A tryptophan in a surface loop is the most distinctive residue of this site on a glutaredoxin family protein from Trinickia. Its broad indole ring offers a binder plenty of surface to wrap around. The binder here was a nanobody, numbered sequentially along its chain rather than by an antibody scheme. All structures and binding effects below are computed predictions, not measurements.

Target: MDASRAPRLTLYGRAWCHLCDDMRAELEPLLAEFGAQVTLVDVDTDPVLEALYNELVPVLVCEGVELCHYRLDAARVRAALAIRAARI

Starting nanobody: QVQLQESGGGSVQAGGSLKLSCAASGRTSSNLDMGWFRQAPGQDREFVATITWGGGTNYADSVKGRFTISRDNAKNTGYLQMNSLKPEDTAVYYCAARIVRRGHPFSGKPYWGQGTQVTVSS

Modelled complex:
Amino acid sequence: MDASRAPRLTLYGRAWCHLCDDMRAELEPLLAEFGAQVTLVDVDTDPVLEALYNELVPVLVCEGVELCHYRLDAARVRAALAIRAARI
Amino acid sequence: QVQLQESGGGSVQAGGSLKLSCAASGRTSSNLDMGWFRQAPGQDREFVATITWGGGTNYADSVKGRFTISRDNAKNTGYLQMNSLKPEDTAVYYCAARIVRRGHPFSGKPYWGQGTQVTVSS
Repeated sequence: MDASRAPRLTLYGRAWCHLCDDMRAELEPLLAEFGAQVTLVDVDTDPVLEALYNELVPVLVCEGVELCHYRLDAARVRAALAIRAARI
Repeated sequence: QVQLQESGGGSVQAGGSLKLSCAASGRTSSNLDMGWFRQAPGQDREFVATITWGGGTNYADSVKGRFTISRDNAKNTGYLQMNSLKPEDTAVYYCAARIVRRGHPFSGKPYWGQGTQVTVSS
């Protein structure tokens, strides 16, 4: 299996973050639908990430491109995952 | 920067009570939300309770009716009164604080205490 072709997302968030929790919960069914994975990254563990994302969390990124922040944009996420799934 | 120091942990029998304190220092001229979280060995950190600067409270379902969060803004100190303790309440309890940011719907960086052990034996 070529792991580089699986849809991958990164969710930049932090501890004690209600919107982060909400975005993770809303993202779960989309991940399941596309067999996709998300990597959870706590921005407060890295000064560079904190500088980039401190006032934006949660931020959902696919292949270096922000799909949404604060609240899940399900249409944009679905579109991005569909494009990745078609690349086989 | 906000520094937090917990106290009041210890060992009690099931059904007992403990009161935790969390003293905040440093940049405390800002309004703070405060909270308590806990972590048992091998588990993720779990939400317990929060209290906003304005006094609004929220509790995890597992502790509602048994735990009470409060604060004394003059002392920059938060409290967690824990009654009817159960063995499953055994954990390291962490105080948390974050600066209230008006006009922003989203959470600021949390500050954490070092933790205080609570052990409830059956």

At the start, the target's W16 lay against the binder's D33, F37, T50, A96 and R98. The binder's CDR3 loop also reached target residues R14, A15, C17, D44, E50, E55 and Y70.

## Design 1: M34W, F106Y

M34W with F106Y was a predicted improvement on the starting nanobody. Position 34, in CDR1, only grazed the target's W16 before and after. In CDR3, F106 had rested against the target's Y70, whereas Y106 lay against N54 and E55. A hydroxyl-bearing ring may suit those polar neighbours, though neither change was tested alone. Both were carried forward.

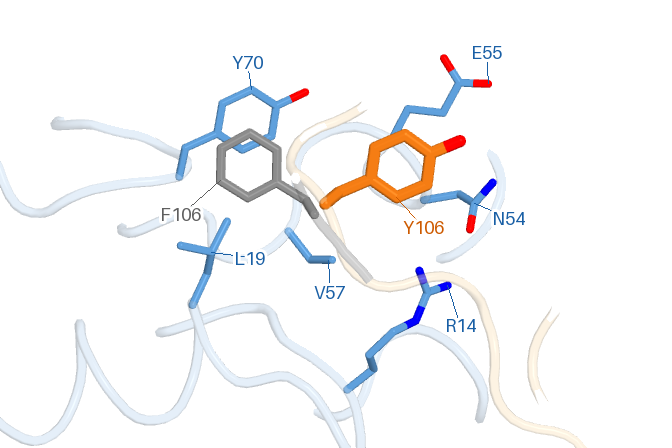
F106Y near target N54, E55 and Y70, with the old side chain gray, the new one orange and target residues blue. The close-ups each come from a single predicted structure, whose polar contacts are dashed; only those that persist from model to model count as bonds in the text.

## Design 2: G35P, A96V, G108D

The G35P, A96V, G108D variant was predicted to engage the target about as strongly as the running best, but in a different pose. Binder positions 35 and 96 left W16, with P35 meeting the target's E28, and position 108 went from brushing R14 to brushing Q37. The tie therefore said little about how these side chains suited the original site. The running best stayed.

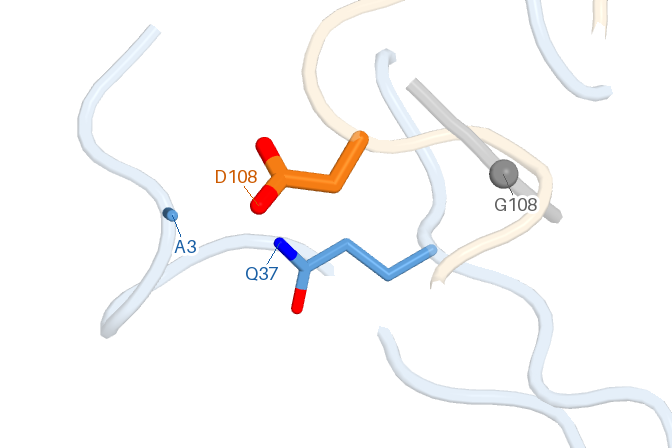
G108D near target A3 and Q37, with the old binder laid onto the new pose.

## Design 3: N58H, R101K, H104Y

The N58H, R101K, H104Y variant was a keeper, predicted to bind better. Positions 58 in CDR2 and 104 in CDR3 had no lasting target contact in either form. R101, initially salt-bridged to the target's E55, only skimmed it by now, and K101 lost even that. The contacts did not explain the gain. All three changes joined the running best.

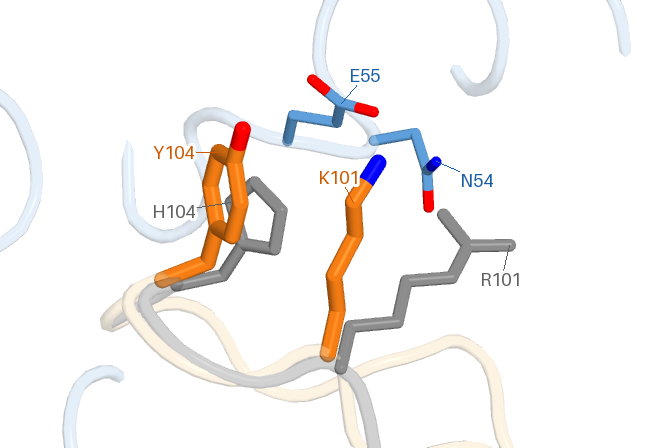
R101K and H104Y with target N54 and E55.

## Design 4: G56R, R98I

Here G56R with R98I sharply lowered predicted binding, leaving no reliable pose. G56 had no regular target contact, but the binder's R98 had lain against W16 and hydrogen-bonded to its backbone. Isoleucine's side chain cannot make that bond, a plausible cause of the loss.

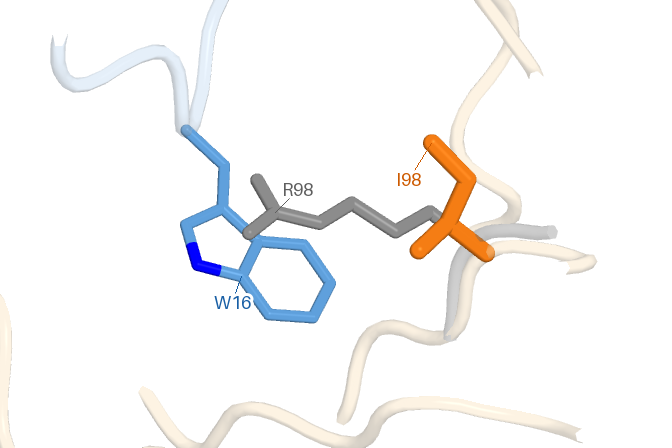
R98I beside target W16, with the variant laid onto the earlier pose.

## Design 5: W34M, Y106F

Taken together, W34M and Y106F appeared to disfavor binding in the model. Position 34 still only grazed W16, while F106 touched the target's E55 and Y70 but gave up N54. This reversal supported design 1 without separating its two changes, and the running best kept both.

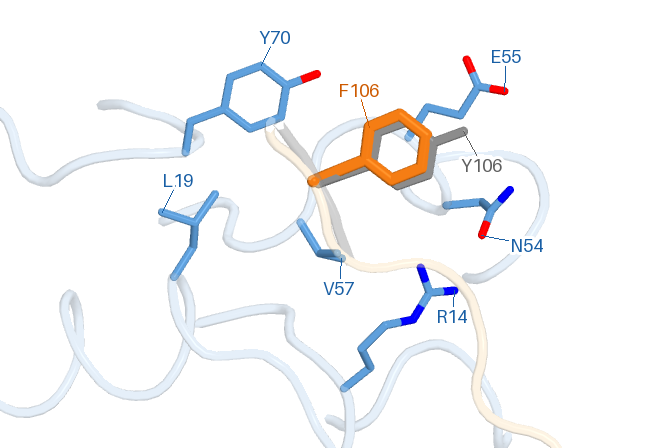
Y106F near target N54, E55 and Y70.

## Design 6: R102D, P105S, S107N

Swapped into the running best, R102D, P105S and S107N severely impaired predicted binding, and the binder could not be placed with confidence. R102 had no persistent contact. P105 had leaned on the target's Y70, while S107 touched C17 and hydrogen-bonded through its backbone to R14. Disturbing either may have unseated this stretch of CDR3.

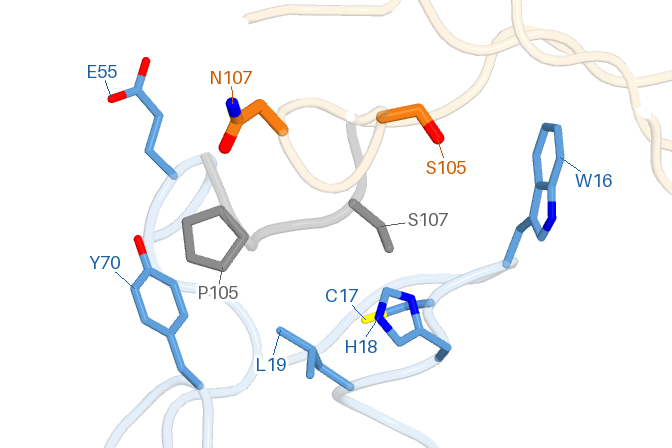
S107N and P105S near target C17 and Y70, with the variant laid onto the earlier pose.

## Design 7: H58D, S107N

H58D with S107N was a large predicted regression from the running best. Position 58 remained out of contact. N107 kept the backbone bond to the target's R14, traded C17 for L19 and V57, and hydrogen-bonded to the backbones of E55 and V57. Elsewhere, the binder's K109 settled against E50 but left D44, and P110 left A15. The larger asparagine may have shifted the loop, a reminder that new hydrogen bonds need not mean a better design.

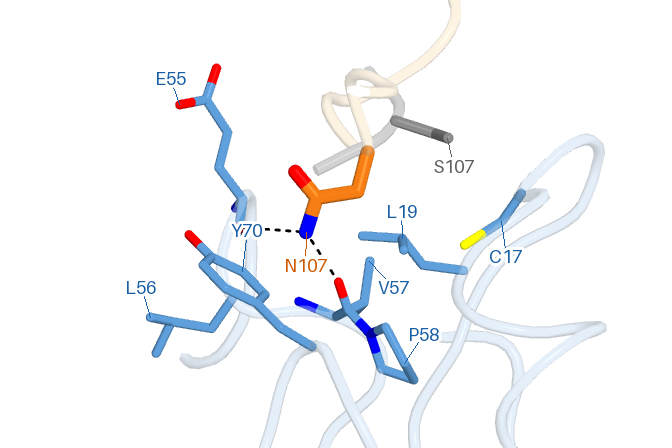
S107N among target C17, L19, E55 and V57.

## Design 8: R98D, P105F, Y106P

The R98D, P105F, Y106P variant was predicted to engage the target far less strongly than the running best, with no dependable pose. It replaced the binder's partners for W16, Y70, N54 and E55 at once. Moving a proline along the loop could also have reshaped CDR3, so no single cause stood out.

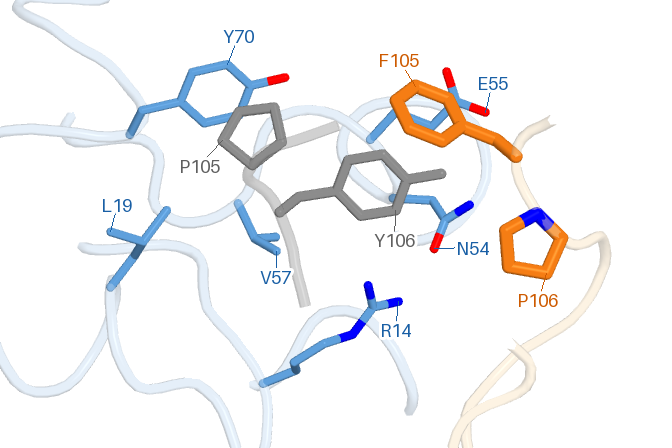
Y106P and P105F near target N54, E55 and Y70, with the variant laid onto the earlier pose.

## Design 9: W53V, K101R, P105Y

The W53V, K101R, P105Y variant was one to drop, predicted to bind much worse and lacking a credible pose. Of the replaced binder residues, only P105 had steadily touched the target, at Y70. Proline restrains the backbone in a way tyrosine cannot, which may have mattered more than gaining an aromatic ring.

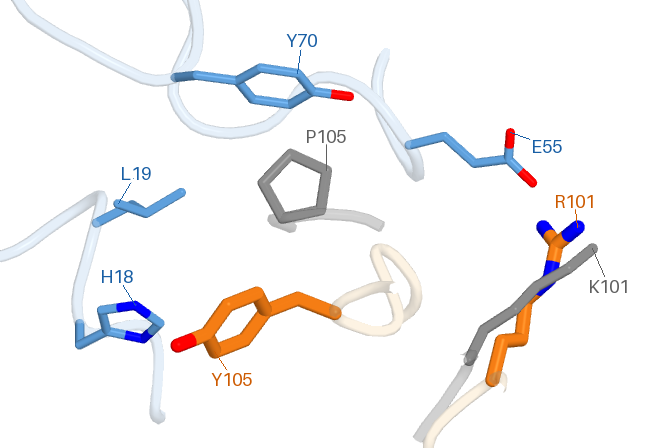
P105Y and K101R near target E55 and Y70, with the variant laid onto the earlier pose.

## Design 10: Y106V, P110V

Here Y106V with P110V greatly lowered predicted binding, and the pose became uncertain. The binder's Y106 had covered N54 and E55, and P110 had sat against A15. Valine offers neither tyrosine's reach nor proline's rigidity, and either loss could have counted.

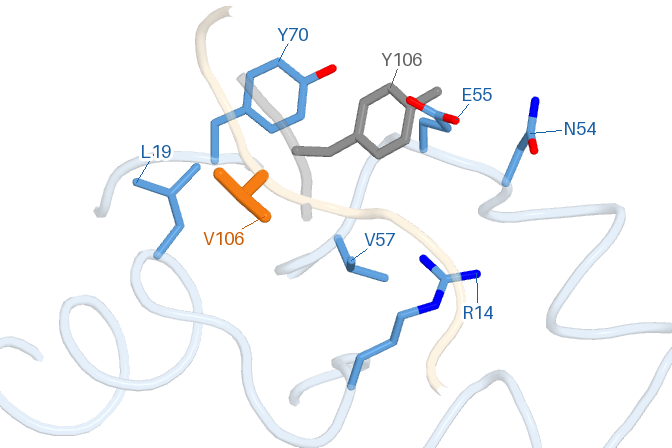
Y106V near target N54, E55 and Y70.

## Design 11: R98Q, K109D

As a pair, R98Q and K109D appeared to strongly disfavor binding in the model, which found no convincing placement. The binder's K109 had touched D44 and formed a salt bridge with E50, so aspartate would probably be repelled there. Glutamine also replaced R98 with a shorter, uncharged partner for W16.

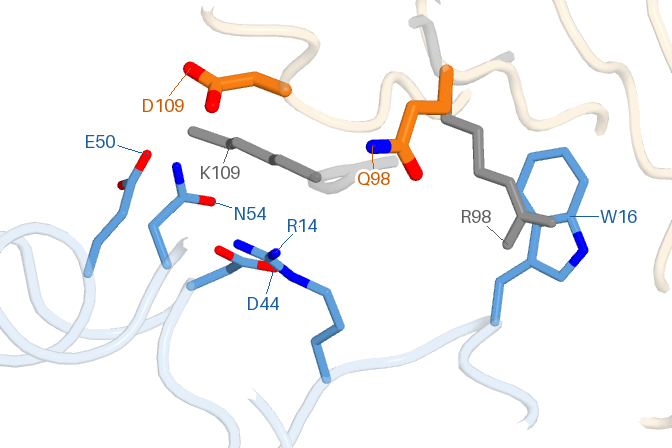
R98Q and K109D near target W16, D44 and E50, with the variant laid onto the earlier pose.

## Design 12: I99E, P105F

Introduced into the running best, I99E and P105F badly impaired predicted binding and left the pose unresolved. I99 had no stable target contact, though a charge there might have disturbed the loop. Losing P105 beside the target's Y70 again accompanied a steep decline.

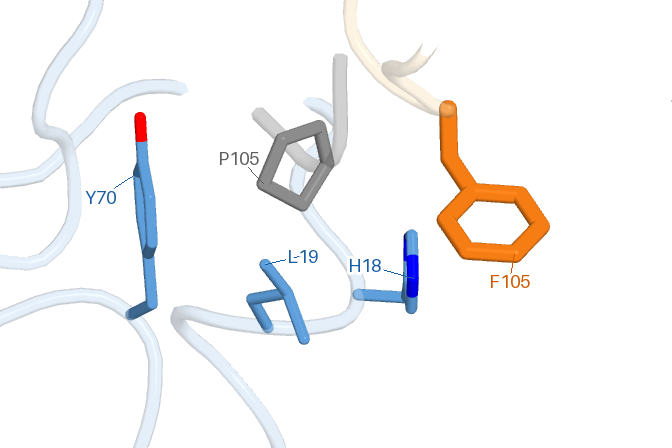
P105F near target H18, L19 and Y70, with the variant laid onto the earlier pose.

## Design 13: G35L, R98Q

G35L with R98Q was a major predicted regression, without a trustworthy pose. The binder's G35 had just brushed W16, where leucine might crowd the ring. Glutamine can donate hydrogen bonds, but may have been too short to reproduce R98's hold on W16.

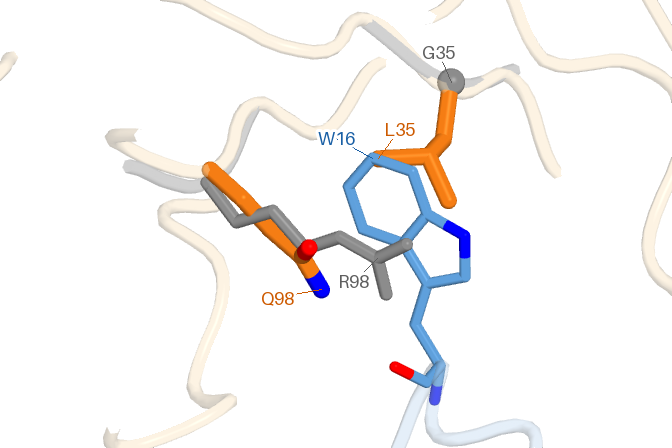
R98Q and G35L around target W16, with the variant laid onto the earlier pose.

## Design 14: A96V, A97L, G108S

The A96V, A97L, G108S variant was predicted to engage the target less strongly than the running best. V96 still lay against the target's W16, L97 still grazed it, and S108 still skimmed R14. The added bulk brought no new partners, and the contacts did not account for the decline.

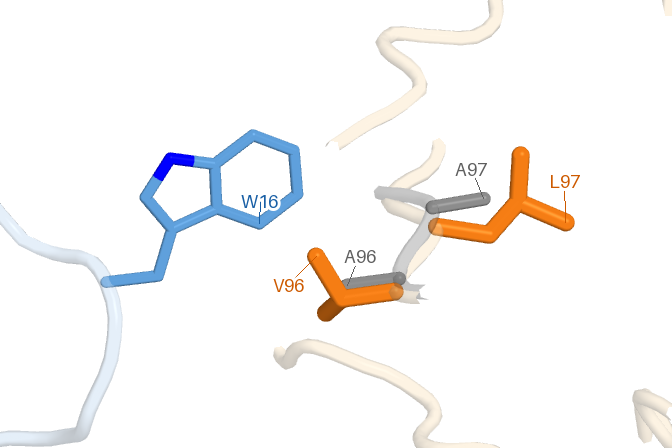
A96V and A97L beside target W16.

## Design 15: R98I, Y106H

The R98I, Y106H variant was another to drop, with far weaker predicted binding and no settled pose. It removed R98's hydrogen bond to the target's W16 and shrank the ring that had faced N54 and E55. Either could have contributed.

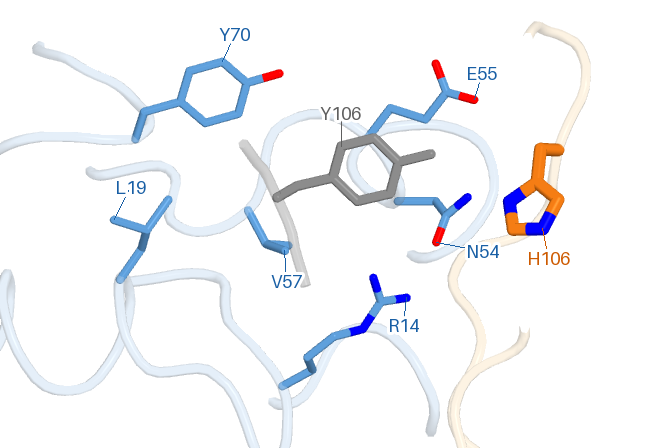
Y106H near target N54, E55 and Y70, with the variant laid onto the earlier pose.

## Design 16: D33E, A97V, Y106H

Here D33E, A97V and Y106H steeply lowered predicted binding. E33 and V97 met the target's W16 much as their predecessors had. H106 touched E55 and Y70 but not N54, echoing phenylalanine in design 5, and the binder's P110 lost A15. The smaller ring may have seated the loop less well.

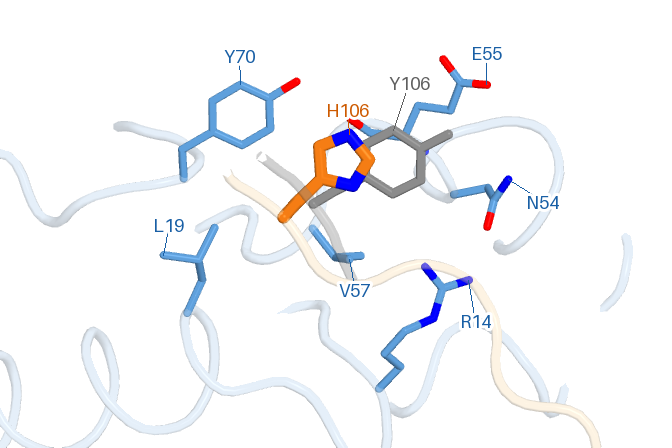
Y106H with target N54, E55, V57 and Y70.

## What the predictions favor

The best overall was design 3, carrying M34W, N58H, R101K, H104Y and F106Y. It was predicted to bind far better than the start, with moderate confidence in its interface.

Final nanobody: QVQLQESGGGSVQAGGSLKLSCAASGRTSSNLDWGWFRQAPGQDREFVATITWGGGTHYADSVKGRFTISRDNAKNTGYLQMNSLKPEDTAVYYCAARIVKRGYPYSGKPYWGQGTQVTVSS

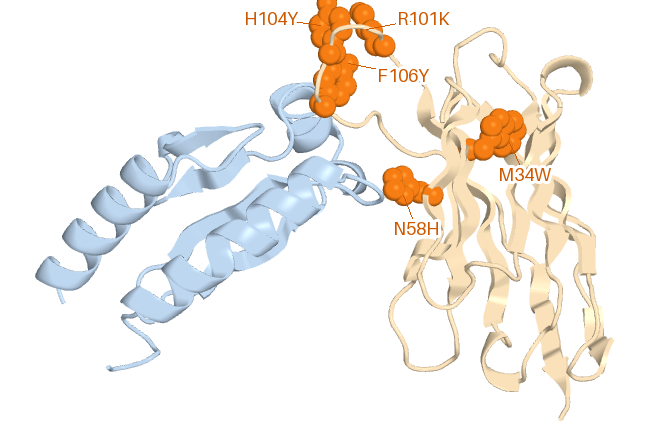
The final complex, with the target pale blue, the binder pale orange and side chains that differ from the start as orange spheres.

The predictions favor surrounding the target's W16 with binder residues D33, F37, A96 and R98, the arginine also bonding to its backbone. Along CDR3, they favor a rigid P105 against Y70, a large, polar Y106 against N54 and E55, and a small S107 beside C17 with its backbone bonded to R14. A positive K109 suits acidic D44 and E50, and P110 rests against A15.

They argue against replacing R98 or P105, shrinking Y106, enlarging S107 or reversing the charge at 109, and extra bulk around W16 at 35, 96 or 97 brought no gain. Because changes always came in groups, these preferences are inferences. Residues with no steady contact also deserve attention, since one predicted gain came entirely from such positions.